Nanobody variants against thiamine-monophosphate kinase

The target is thiamine-monophosphate kinase (ThiL) from Prochlorococcus marinus, the enzyme that makes the cofactor thiamine pyrophosphate.

Target sequence: MLKEENTQEILHDLGEQEILNRLRKYMDYGQIDDDTALIKSYKKELIINTDMLVEDVHFSEITTNPNHIGWKAVATNLSDLACSGLEEVIGITVGLSAPSSTPWSWVDGVYTGIKAALNKFGGKLLGGDCSNGKQKTLCITALGTKGPLNLHRSNARPGDYLITSGPHGLSRLGLSLLLSDPITKSINVPNLLKEHAIKAHQEPQPPIKALQTLLKCKPYAMPWNAAATDSSDGLLEAIESLCRSSNCTAVVDHKNLPKHADWPSGKQWNDWCLEGGEDFELVVSLPPNWAKAWLKAMPCTKAIGRMKEGPAKAMWSNGETIQKAMDTKFEHF

The binder is a 120-residue nanobody, starting from this sequence: QLQLVESGGGLVQAGGSLRLSCTASGFEYDMGWFRQGPGKEREFVASISLHGGSTYYADSVKGRFTISRDNAKNTLYLQMNSLKSEDTAVYYCAAVHESSTTEPKTYNYWGKGTRVTVSS

Computed backbone of the complex, before any changes:
């Protein structure tokens, strides 16, 4: 539809003034003309997060379109805020760097994805900047209010249940499907699993509903403290992070890995569940009464193990240390 | 309670075109169109993500049907071109909290449907 009227409009030909004029529709009236956004006073603690998405590092045009990129940029920031006990999204700022040859439709798609995510999860586009650069890059800073839950990786205690808010490995399977990897062709992956996996990769959901339900399920007499982190870097990394920060051992049962209902059997599939990454779920350590309430209230949650006294590491229930099997750790430098 | 109201159904000659609309009381959902022909089970037609950038089509309608959404108007559309007699069905608008799929049971909310009849 827009292709017929704008197929060759690139940023160079539009120029900065026309680009800014077109971006007005994504912001409150007049906001694009201000150098700063006014944030009204809050009587609550504020939380802030910044993430970068870089072309060929965090996204690829082979596996995502501009709408996916914009959506993902918001969702990843909001996942980090959720793991700190987010109450309300105030808004975001967007730094965009792209080559002058970039089509306007790409920029428009990115902001469409950003706006859709903000409309769903809350908050406003508060402002940002655009610049010429050789590689497409988004830098998003998200601001929110902190709610009553004191979520911190160091809050795990021996005796806690270790719980995930949803299945893991879906984004990694989605990536493989989008790339047509041979492993996904050699096994009959059910269509519904394929659909869920592709969506998990292209359109991640930050764990805001899981957080809200966790809050509602807190037993009245218990403190507002719980241990949490997200699983964006992988489930095993999330578990090990809780262990390190709390000086506890996590004991995980193979049978309780948080798999999609149609998840295939086998070592590769267990490895993806543990280490696949970009799943954006909560990984939580809770006292038993709170854990049982949350598990009952939210069917997607799963108790995957227990926290125990011991060295800061993750172990199988048979006593073996959980070993990394995939070469999946990403490092920028 | 989300309410979905379809419109735009009717009688059309084979080879013709028709545009269906679905107005929603809230619009923060992935959306889809399904149809049910005489004596058949409800089947997937098309779906579109909340941000509009992911669209999916049943093989039987690819190239002929276009799903779109206008989030400012809380309205979902289905443009149906090159209509065939087998497109005759009741068309349903559907919405899902999380992710759209081709399975009807995934969807949380349904409209009452609008009838499309394609005559030869």
């Amino acid at each position: 539809m827009l292709k017929e009227e704008n197929t060759q409009e690139i940023l160079h030909d539009l120029g900065e003034q026309e680009i800014l004029n077109r971006l007005r529709k994504y912001m409150d009236y007049g906001q694009i003309d201000d150098d700063t956004a006014l944030i009204k006073s809050y009587k609550k603690e504020l939380i802030i997060n910044t993430d970068m998405l870089v072309e060929d590092v965090h996204f690829s045009e082979i596996t995502t379109n501009p709408n996916h990129i914009g959506w993902k940029a918001v969702a990843t920031n909001l996942s980090d805020l959720a793991c700190s006990g987010l109450e309300e999204v105030i808004g975001i700022t967007v730094g965009l760097s792209a080559p002058s040859s970039t089509p306007w439709s790409w920029v428009d798609g990115v902001y469409t994805g950003i706006k859709a995510a903000l409309n769903k999860f809350g908050g406003k586009l508060l402002g940002g900047d655009c610049s010429n650069g050789k590689q497409k890059t988004l830098c998003i800073t998200a601001l929110g209010t902190k709610g009553p839950l004191n979520l911190h990786r160091s809050n795990a205690r021996p005796g806690d249940y270790l719980i995930t808010s949803g299945p893991h490995g879906l984004s990694r399977l989605g990536l493989s499907l989008l790339l047509s990897d041979p492993i996904t062709k050699s096994i009959n992956v059910p269509n519904l699993l394929k659909e869920h996996a592709i969506k998990a990769h292209q359109e991640p959901q930050p764990p805001i509903k899981a957080l809200q339900t966790l809050l509602k399920c807190k037993p009245y007499a218990m403190p507002w403290n719980a241990a949490a982190t997200d699983s964006s870097d992988g489930l095993l990394e999330a578990i090990e992070s809780l262990c390190r920060s709390s000086n506890c051992t996590a004991v995980v049962d193979h049978k309780n890995l948080p798999k999609h209902a149609d998840w295939p059997s086998g070592k590769q599939w267990n490895d993806w569940c543990l280490e696949g990454g970009e799943d954006f779920e909560l990984v939580v350590s809770l006292p038993p009464n709170w854990a049982k309430a949350w598990l009952k209230a939210m069917p997607c949650t799963k108790a995957i193990g227990r926290m125990k006294e011991g060295p800061a590491k993750a172990m199988w229930s048979n006593g073996e240390t959980i070993q990394k099997a995939m070469d999946t750790k990403f490092e920028h430098f | 309670q989300l309410q979905l109201v379809e419109s735009g159904g009717g009688l059309v000659q084979a080879g013709g075109s028709l545009r269906l609309s679905c107005t929603a009381s809230g619009f923060e959902y992935d959306m889809g169109w399904f149809r049910q022909g005489p004596g058949k089970e409800r089947e997937f037609v098309a779906s579109i993500s909340l941000h509009g950038g992911s669209t999916y089509y049943a093989d039987s309608v690819k190239g002929r049907f276009t799903i779109s959404r206008d989030n400012a108007k809380n309205t979902l559309y289905l443009q149906m071109n090159s209509l065939k007699s087998e497109d005759t069905a009741v068309y349903y608008c559907a919405a899902v909290h999380e992710s759209s799929t081709t399975e009807p049971k995934t969807y949380n909310y349904w409209g009452k449907g609008t009838r499309v009849t394609v005559s030869s």

The site on the target is mostly helical. One side includes Asn65, Asn67, His68, Trp71 and Lys120, and the other includes Leu192, Glu195, His196, Lys199, Gln202 and Glu203. Residues are numbered sequentially along each chain, not by an antibody scheme.

All structures and effects on binding here are computed predictions, not measurements. Each trial swaps residues in the working design, meaning the best binder so far, and is compared with it.

Trial 1. Q: What happens on swapping Thr102 to Lys in the binder's CDR3 loop? A: Predicted binding is greatly reduced, and Thr102 stays. The threonine rests against the target's Glu195, with side-chain and backbone hydrogen bonds to it. Lysine might seem a natural partner for glutamate, but the variant cannot be placed reliably on the target. A short hydroxyl side chain may suit this spot better than a long, charged one.

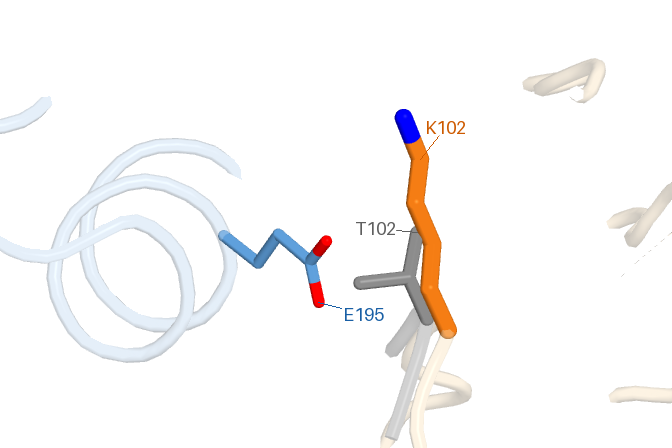
Thr102 to Lys is shown with the old side chain in gray, the new one in orange and the target's Glu195 in blue. Each close-up shows one of several predicted models, with close polar atoms joined by dashes; some don't hold up in repeat predictions, and the text doesn't count them.

Trial 2. Q: How does Ser54 to Asn, in CDR2, fare? A: The variant is a far poorer predicted binder and is set aside. Ser54 hydrogen-bonds to the target's His68 and Glu203, whereas the asparagine variant has no dependable binding arrangement. Asparagine is also polar, so its extra size or different geometry may be the difficulty.

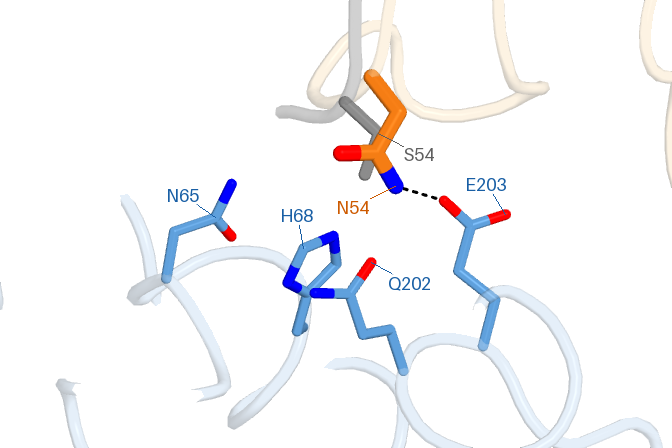
Ser54 to Asn is shown with the target's Asn65, His68, Gln202 and Glu203.

Trial 3. Q: What does Leu50 to Val do in the same loop? A: It is predicted to be beneficial, and Val50 enters the working design. Leucine lies against the target's Trp71 and Lys120, while valine keeps only the Trp71 contact. Losing a contact does not explain the gain, though a compact hydrophobic group may sit more comfortably beside the indole ring.

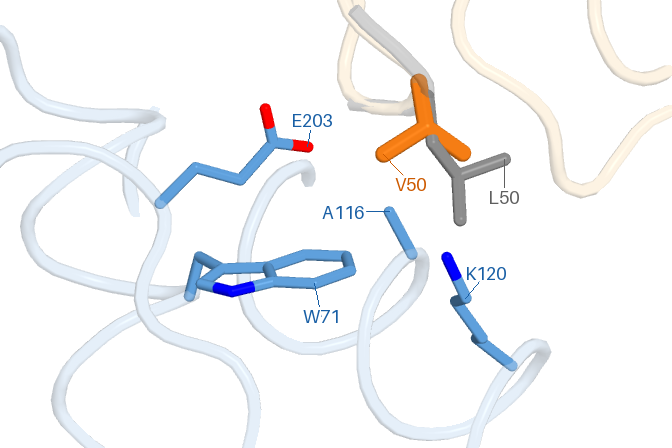
Leu50 to Val appears beside the target's Trp71, Ala116, Lys120 and Glu203.

Trial 4. Q: What follows from Gly53 to Ser, also in CDR2? A: The swap is predicted to destabilize the complex severely, so glycine remains. Gly53 makes a backbone hydrogen bond with the target's Asn65, and with serine the binder's position becomes uncertain. The turn may need a backbone shape that glycine adopts easily, or may lack room for a side chain.

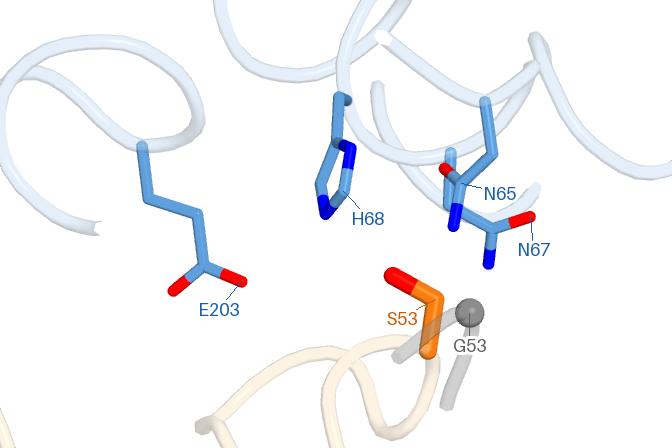
Gly53 to Ser is drawn with the target's Asn65, Asn67, His68 and Glu203.

Trial 5. Q: How does Ser49 to Val, early in CDR2, compare? A: It underperforms by a wide margin in silico and is dropped. Ser49 only grazes the target's Lys199 and Glu203, yet the valine variant yields no trustworthy complex. Such light contact explains little, although a branched nonpolar group could be unwelcome beside those charges.

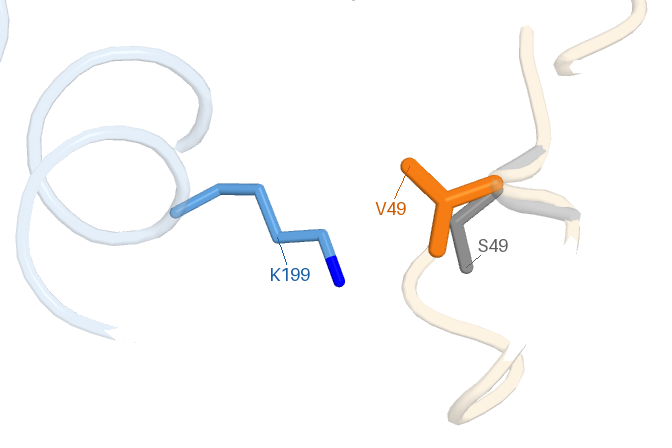
Ser49 to Val is shown with the target's Lys199, the old binder superimposed on the new pose.

Trial 6. Q: What is the effect of His51 to Arg in CDR2? A: Predicted binding is sharply reduced, and the working design stands. His51 nestles against the target's Asn67, Trp71 and Glu203, with a backbone hydrogen bond to Asn67. Arginine could in principle pair with Glu203, but no convincing placement emerges. It is plausibly too long for this space.

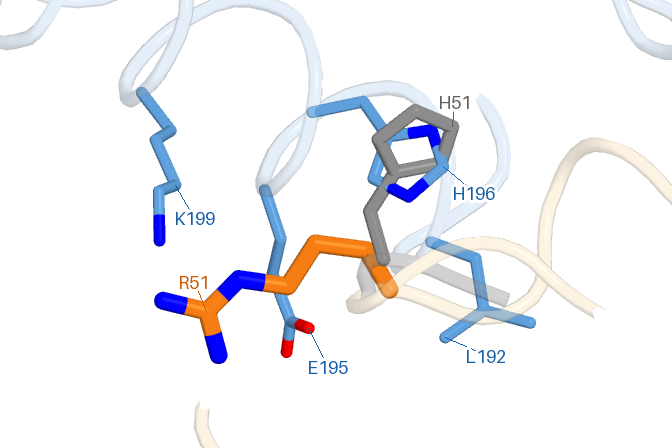
His51 to Arg is shown with the target's Leu192, Glu195, His196 and Lys199, the old binder overlaid on the new pose.

Trial 7. Q: What is the effect of His51 to Thr? A: This variant is a better predicted binder and becomes the working design. Threonine keeps the histidine's contacts, also touches the target's Gly113, and hydrogen-bonds to Glu203. Nearby, the binder's Ser49 gains a hydrogen bond to Glu203, and its Ser54 gains one to Gln202. In exchange, the binder's Tyr56 loses its packing against Lys199, Ser100 its hydrogen bond to that lysine, and Thr102 its packing against Glu195. A small hydroxyl side chain seems to seat CDR2 well enough to outweigh these losses.

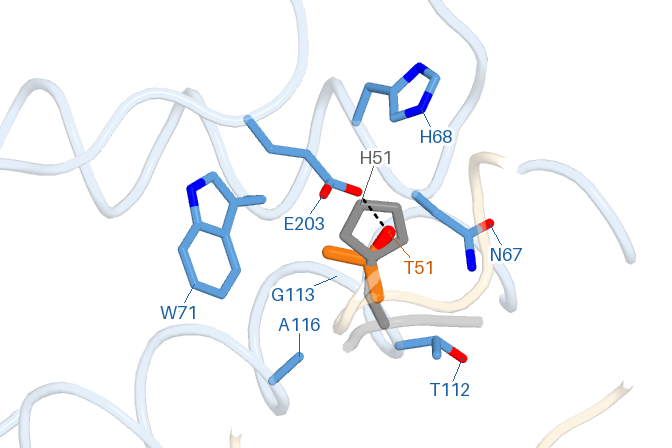
His51 to Thr appears among target residues including Asn67, Trp71, Gly113 and Glu203.

Trial 8. Q: What comes of pairing Gly53 to His with Ser54 to Asn? A: The pair is predicted to be strongly deleterious, and neither swap is kept. His53 hydrogen-bonds to the target's Asn65 in place of the glycine's backbone bond, and presses against Asn65, Asn67 and His68. Asn54 retains the serine's bonds to His68 and Gln202 and adds contact with Lys199. However, the binder shifts: its Thr51 loses hold of Asn67, its Glu28 packs against Asn119 instead of Lys120, and its Tyr56 meets Leu192 and Glu195. The added contacts apparently cannot make up for the altered seating, and the blame cannot be divided between the swaps.

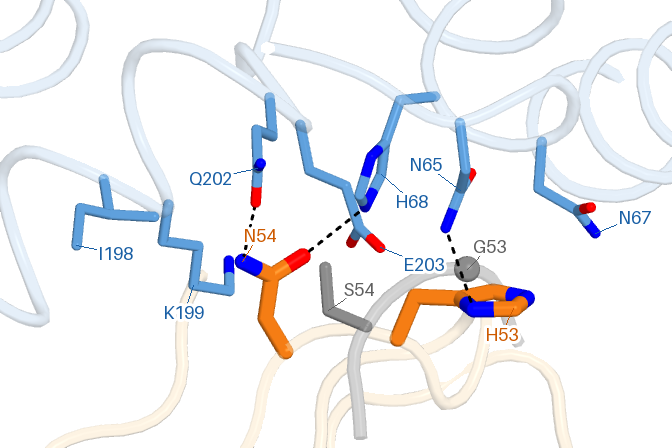
Gly53 to His and Ser54 to Asn are drawn with target residues including Asn65, Asn67, His68, Lys199 and Gln202.

Trial 9. Q: How does the binder respond to His97 to Glu in CDR3? A: Predicted binding is essentially unchanged, so His97 stays. Either residue makes a backbone hydrogen bond with the target's Lys120, and glutamate forms no salt bridge with it. That backbone contact probably depends little on the side chain.

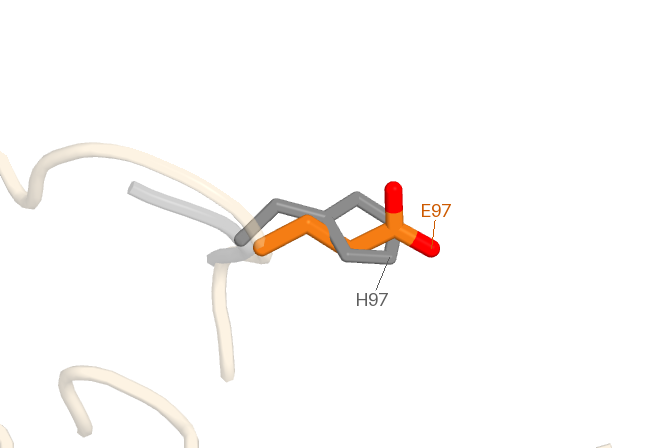
His97 to Glu is shown with no target residue close enough to be drawn.

Trial 10. Q: What about His97 to Gln together with Thr101 to His, both in CDR3? A: The combination is predicted to be neutral and is not carried forward. Gln97 preserves the backbone bond with the target's Lys120. His101 lies against Leu192 and Glu195 as threonine does and adds a hydrogen bond to Glu195, while the binder's Thr51 picks up contact with Ala116. These additions bring no evident net benefit.

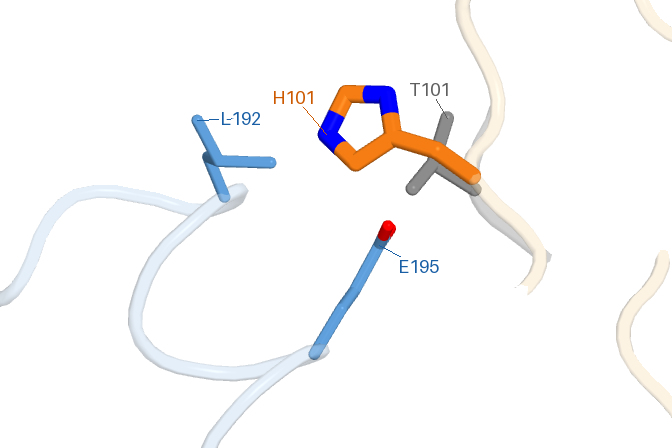
Thr101 to His appears beside the target's Leu192 and Glu195.

Trial 11. Q: What about His97 to Trp together with Thr106 to Glu, in the same loop? A: The variant outperforms the working design in silico, and both swaps are kept. Trp97 retains the backbone bond with the target's Lys120 and now also packs against it, as a broad ring can along lysine's hydrocarbon stem. Thr106 has no lasting target contact, whereas Glu106 touches Leu192 and hydrogen-bonds to His196. The binder's Thr102 also regains its packing against Glu195. Either swap, or both, could account for the gain.

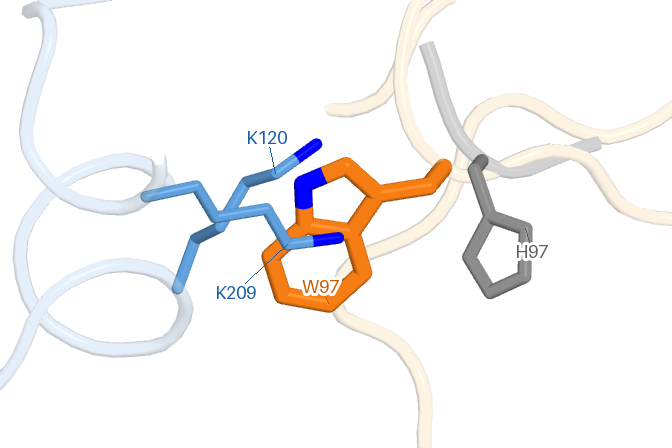
His97 to Trp is shown with the target's Lys120 and Lys209.

Trial 12. Q: How do Glu98 to Tyr and Thr101 to Tyr fare together in CDR3? A: They give a poorer predicted binder and are discarded. Glu98 only brushes the target, while Tyr98 leans on its Lys199 and Gln205. Tyr101 trades the threonine's packing against Leu192 and Glu195 for a backbone bond with Glu195, plus packing and hydrogen bonding with Lys199. The binder's Ser100 gains a hydrogen bond to Glu195, but its Ser99 leaves Lys199 and its Glu106 loses the bond to His196. The large rings may be displacing more useful contacts than they add.

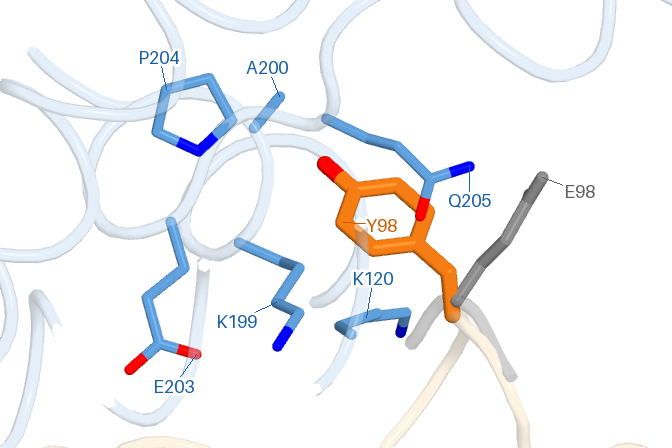
Glu98 to Tyr is drawn with target residues including Lys120, Lys199, Glu203 and Gln205.

Trial 13. Q: What happens when Tyr56 to Thr, at the edge of CDR2, accompanies Thr101 to Tyr? A: The swaps are predicted to destabilize the complex greatly, and neither is retained. Tyr56 skims the target's Ile198 and Gln202, and Thr56 makes no consistent contact. Tyr101 keeps the packing against Leu192 and Glu195, and also touches and hydrogen-bonds to His196. The binder's Glu98 gains a backbone bond with Gln205, but its Glu106 again loses the bond to His196. That loss may contribute in both Tyr101 variants, though neither isolates the tyrosine's effect.

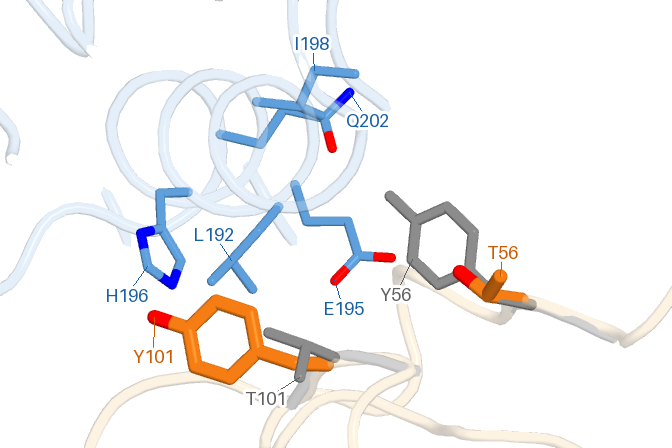
Thr101 to Tyr and Tyr56 to Thr appear with the target's Leu192, Glu195, His196, Ile198 and Gln202.

Trial 14. Q: What does Glu28 to Gln do in CDR1? A: Predicted binding is about the same, and Glu28 stays. Glutamine still rests against the target's Lys120 but lacks the glutamate's backbone hydrogen bond, while the binder's Thr51 gains contact with Ala116. The negative charge here appears dispensable.

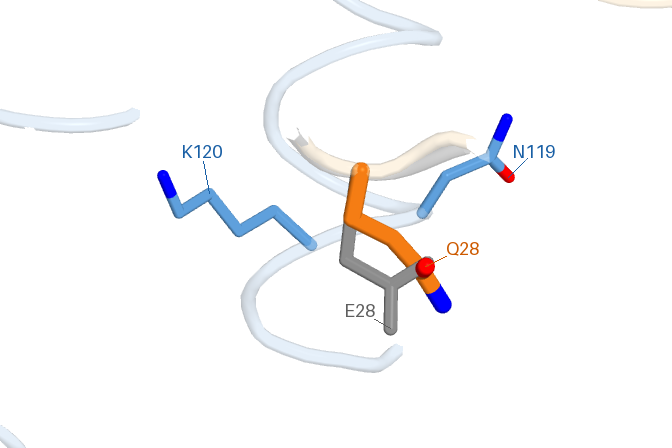
Glu28 to Gln is shown beside the target's Asn119 and Lys120.

The best design overall comes from trial 11 and carries Leu50 to Val, His51 to Thr, His97 to Trp and Thr106 to Glu. It is a far better predicted binder than the start, with a confidently modelled interface.

Final sequence: QLQLVESGGGLVQAGGSLRLSCTASGFEYDMGWFRQGPGKEREFVASISVTGGSTYYADSVKGRFTISRDNAKNTLYLQMNSLKSEDTAVYYCAAVWESSTTEPKEYNYWGKGTRVTVSS

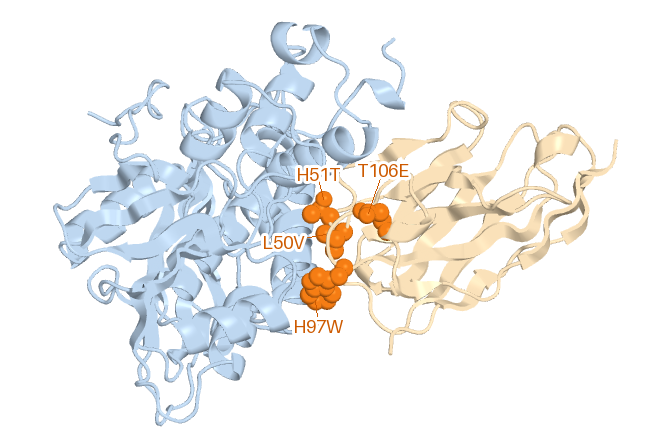
The whole final complex has the target in pale blue and the binder in pale orange, with side chains that differ from the start as orange spheres.

Against this target, the predictions favor a CDR2 built from small residues. Hydrophobic Val50 meets the target's Trp71, Thr51 fits among Asn67, Trp71, Gly113 and Glu203, and Gly53 offers its backbone to Asn65. The binder's Ser49 supplies a hydroxyl for Glu203, and its Ser54 does so for His68 and Gln202.

In CDR3, they favor short polar residues: Ser99 against the target's Lys199, Thr101 against Leu192 and Glu195, and Thr102 hydrogen-bonded to Asn191 and Glu195. Aromatic Trp97 on the target's Lys120 and acidic Glu106 at its His196 are favored as a pair. In CDR1, Glu or Gln serves at position 28, and Asp30, never varied, forms a salt bridge with the target's Lys199 despite lying near Glu203.

The predictions disfavor the larger side chains tried at binder positions 49, 53 and 54, long positive ones at 51 and 102 even with a target glutamate nearby, and the combinations containing Tyr101. Added contacts appear to help only when the well-fitted ones around them are largely preserved.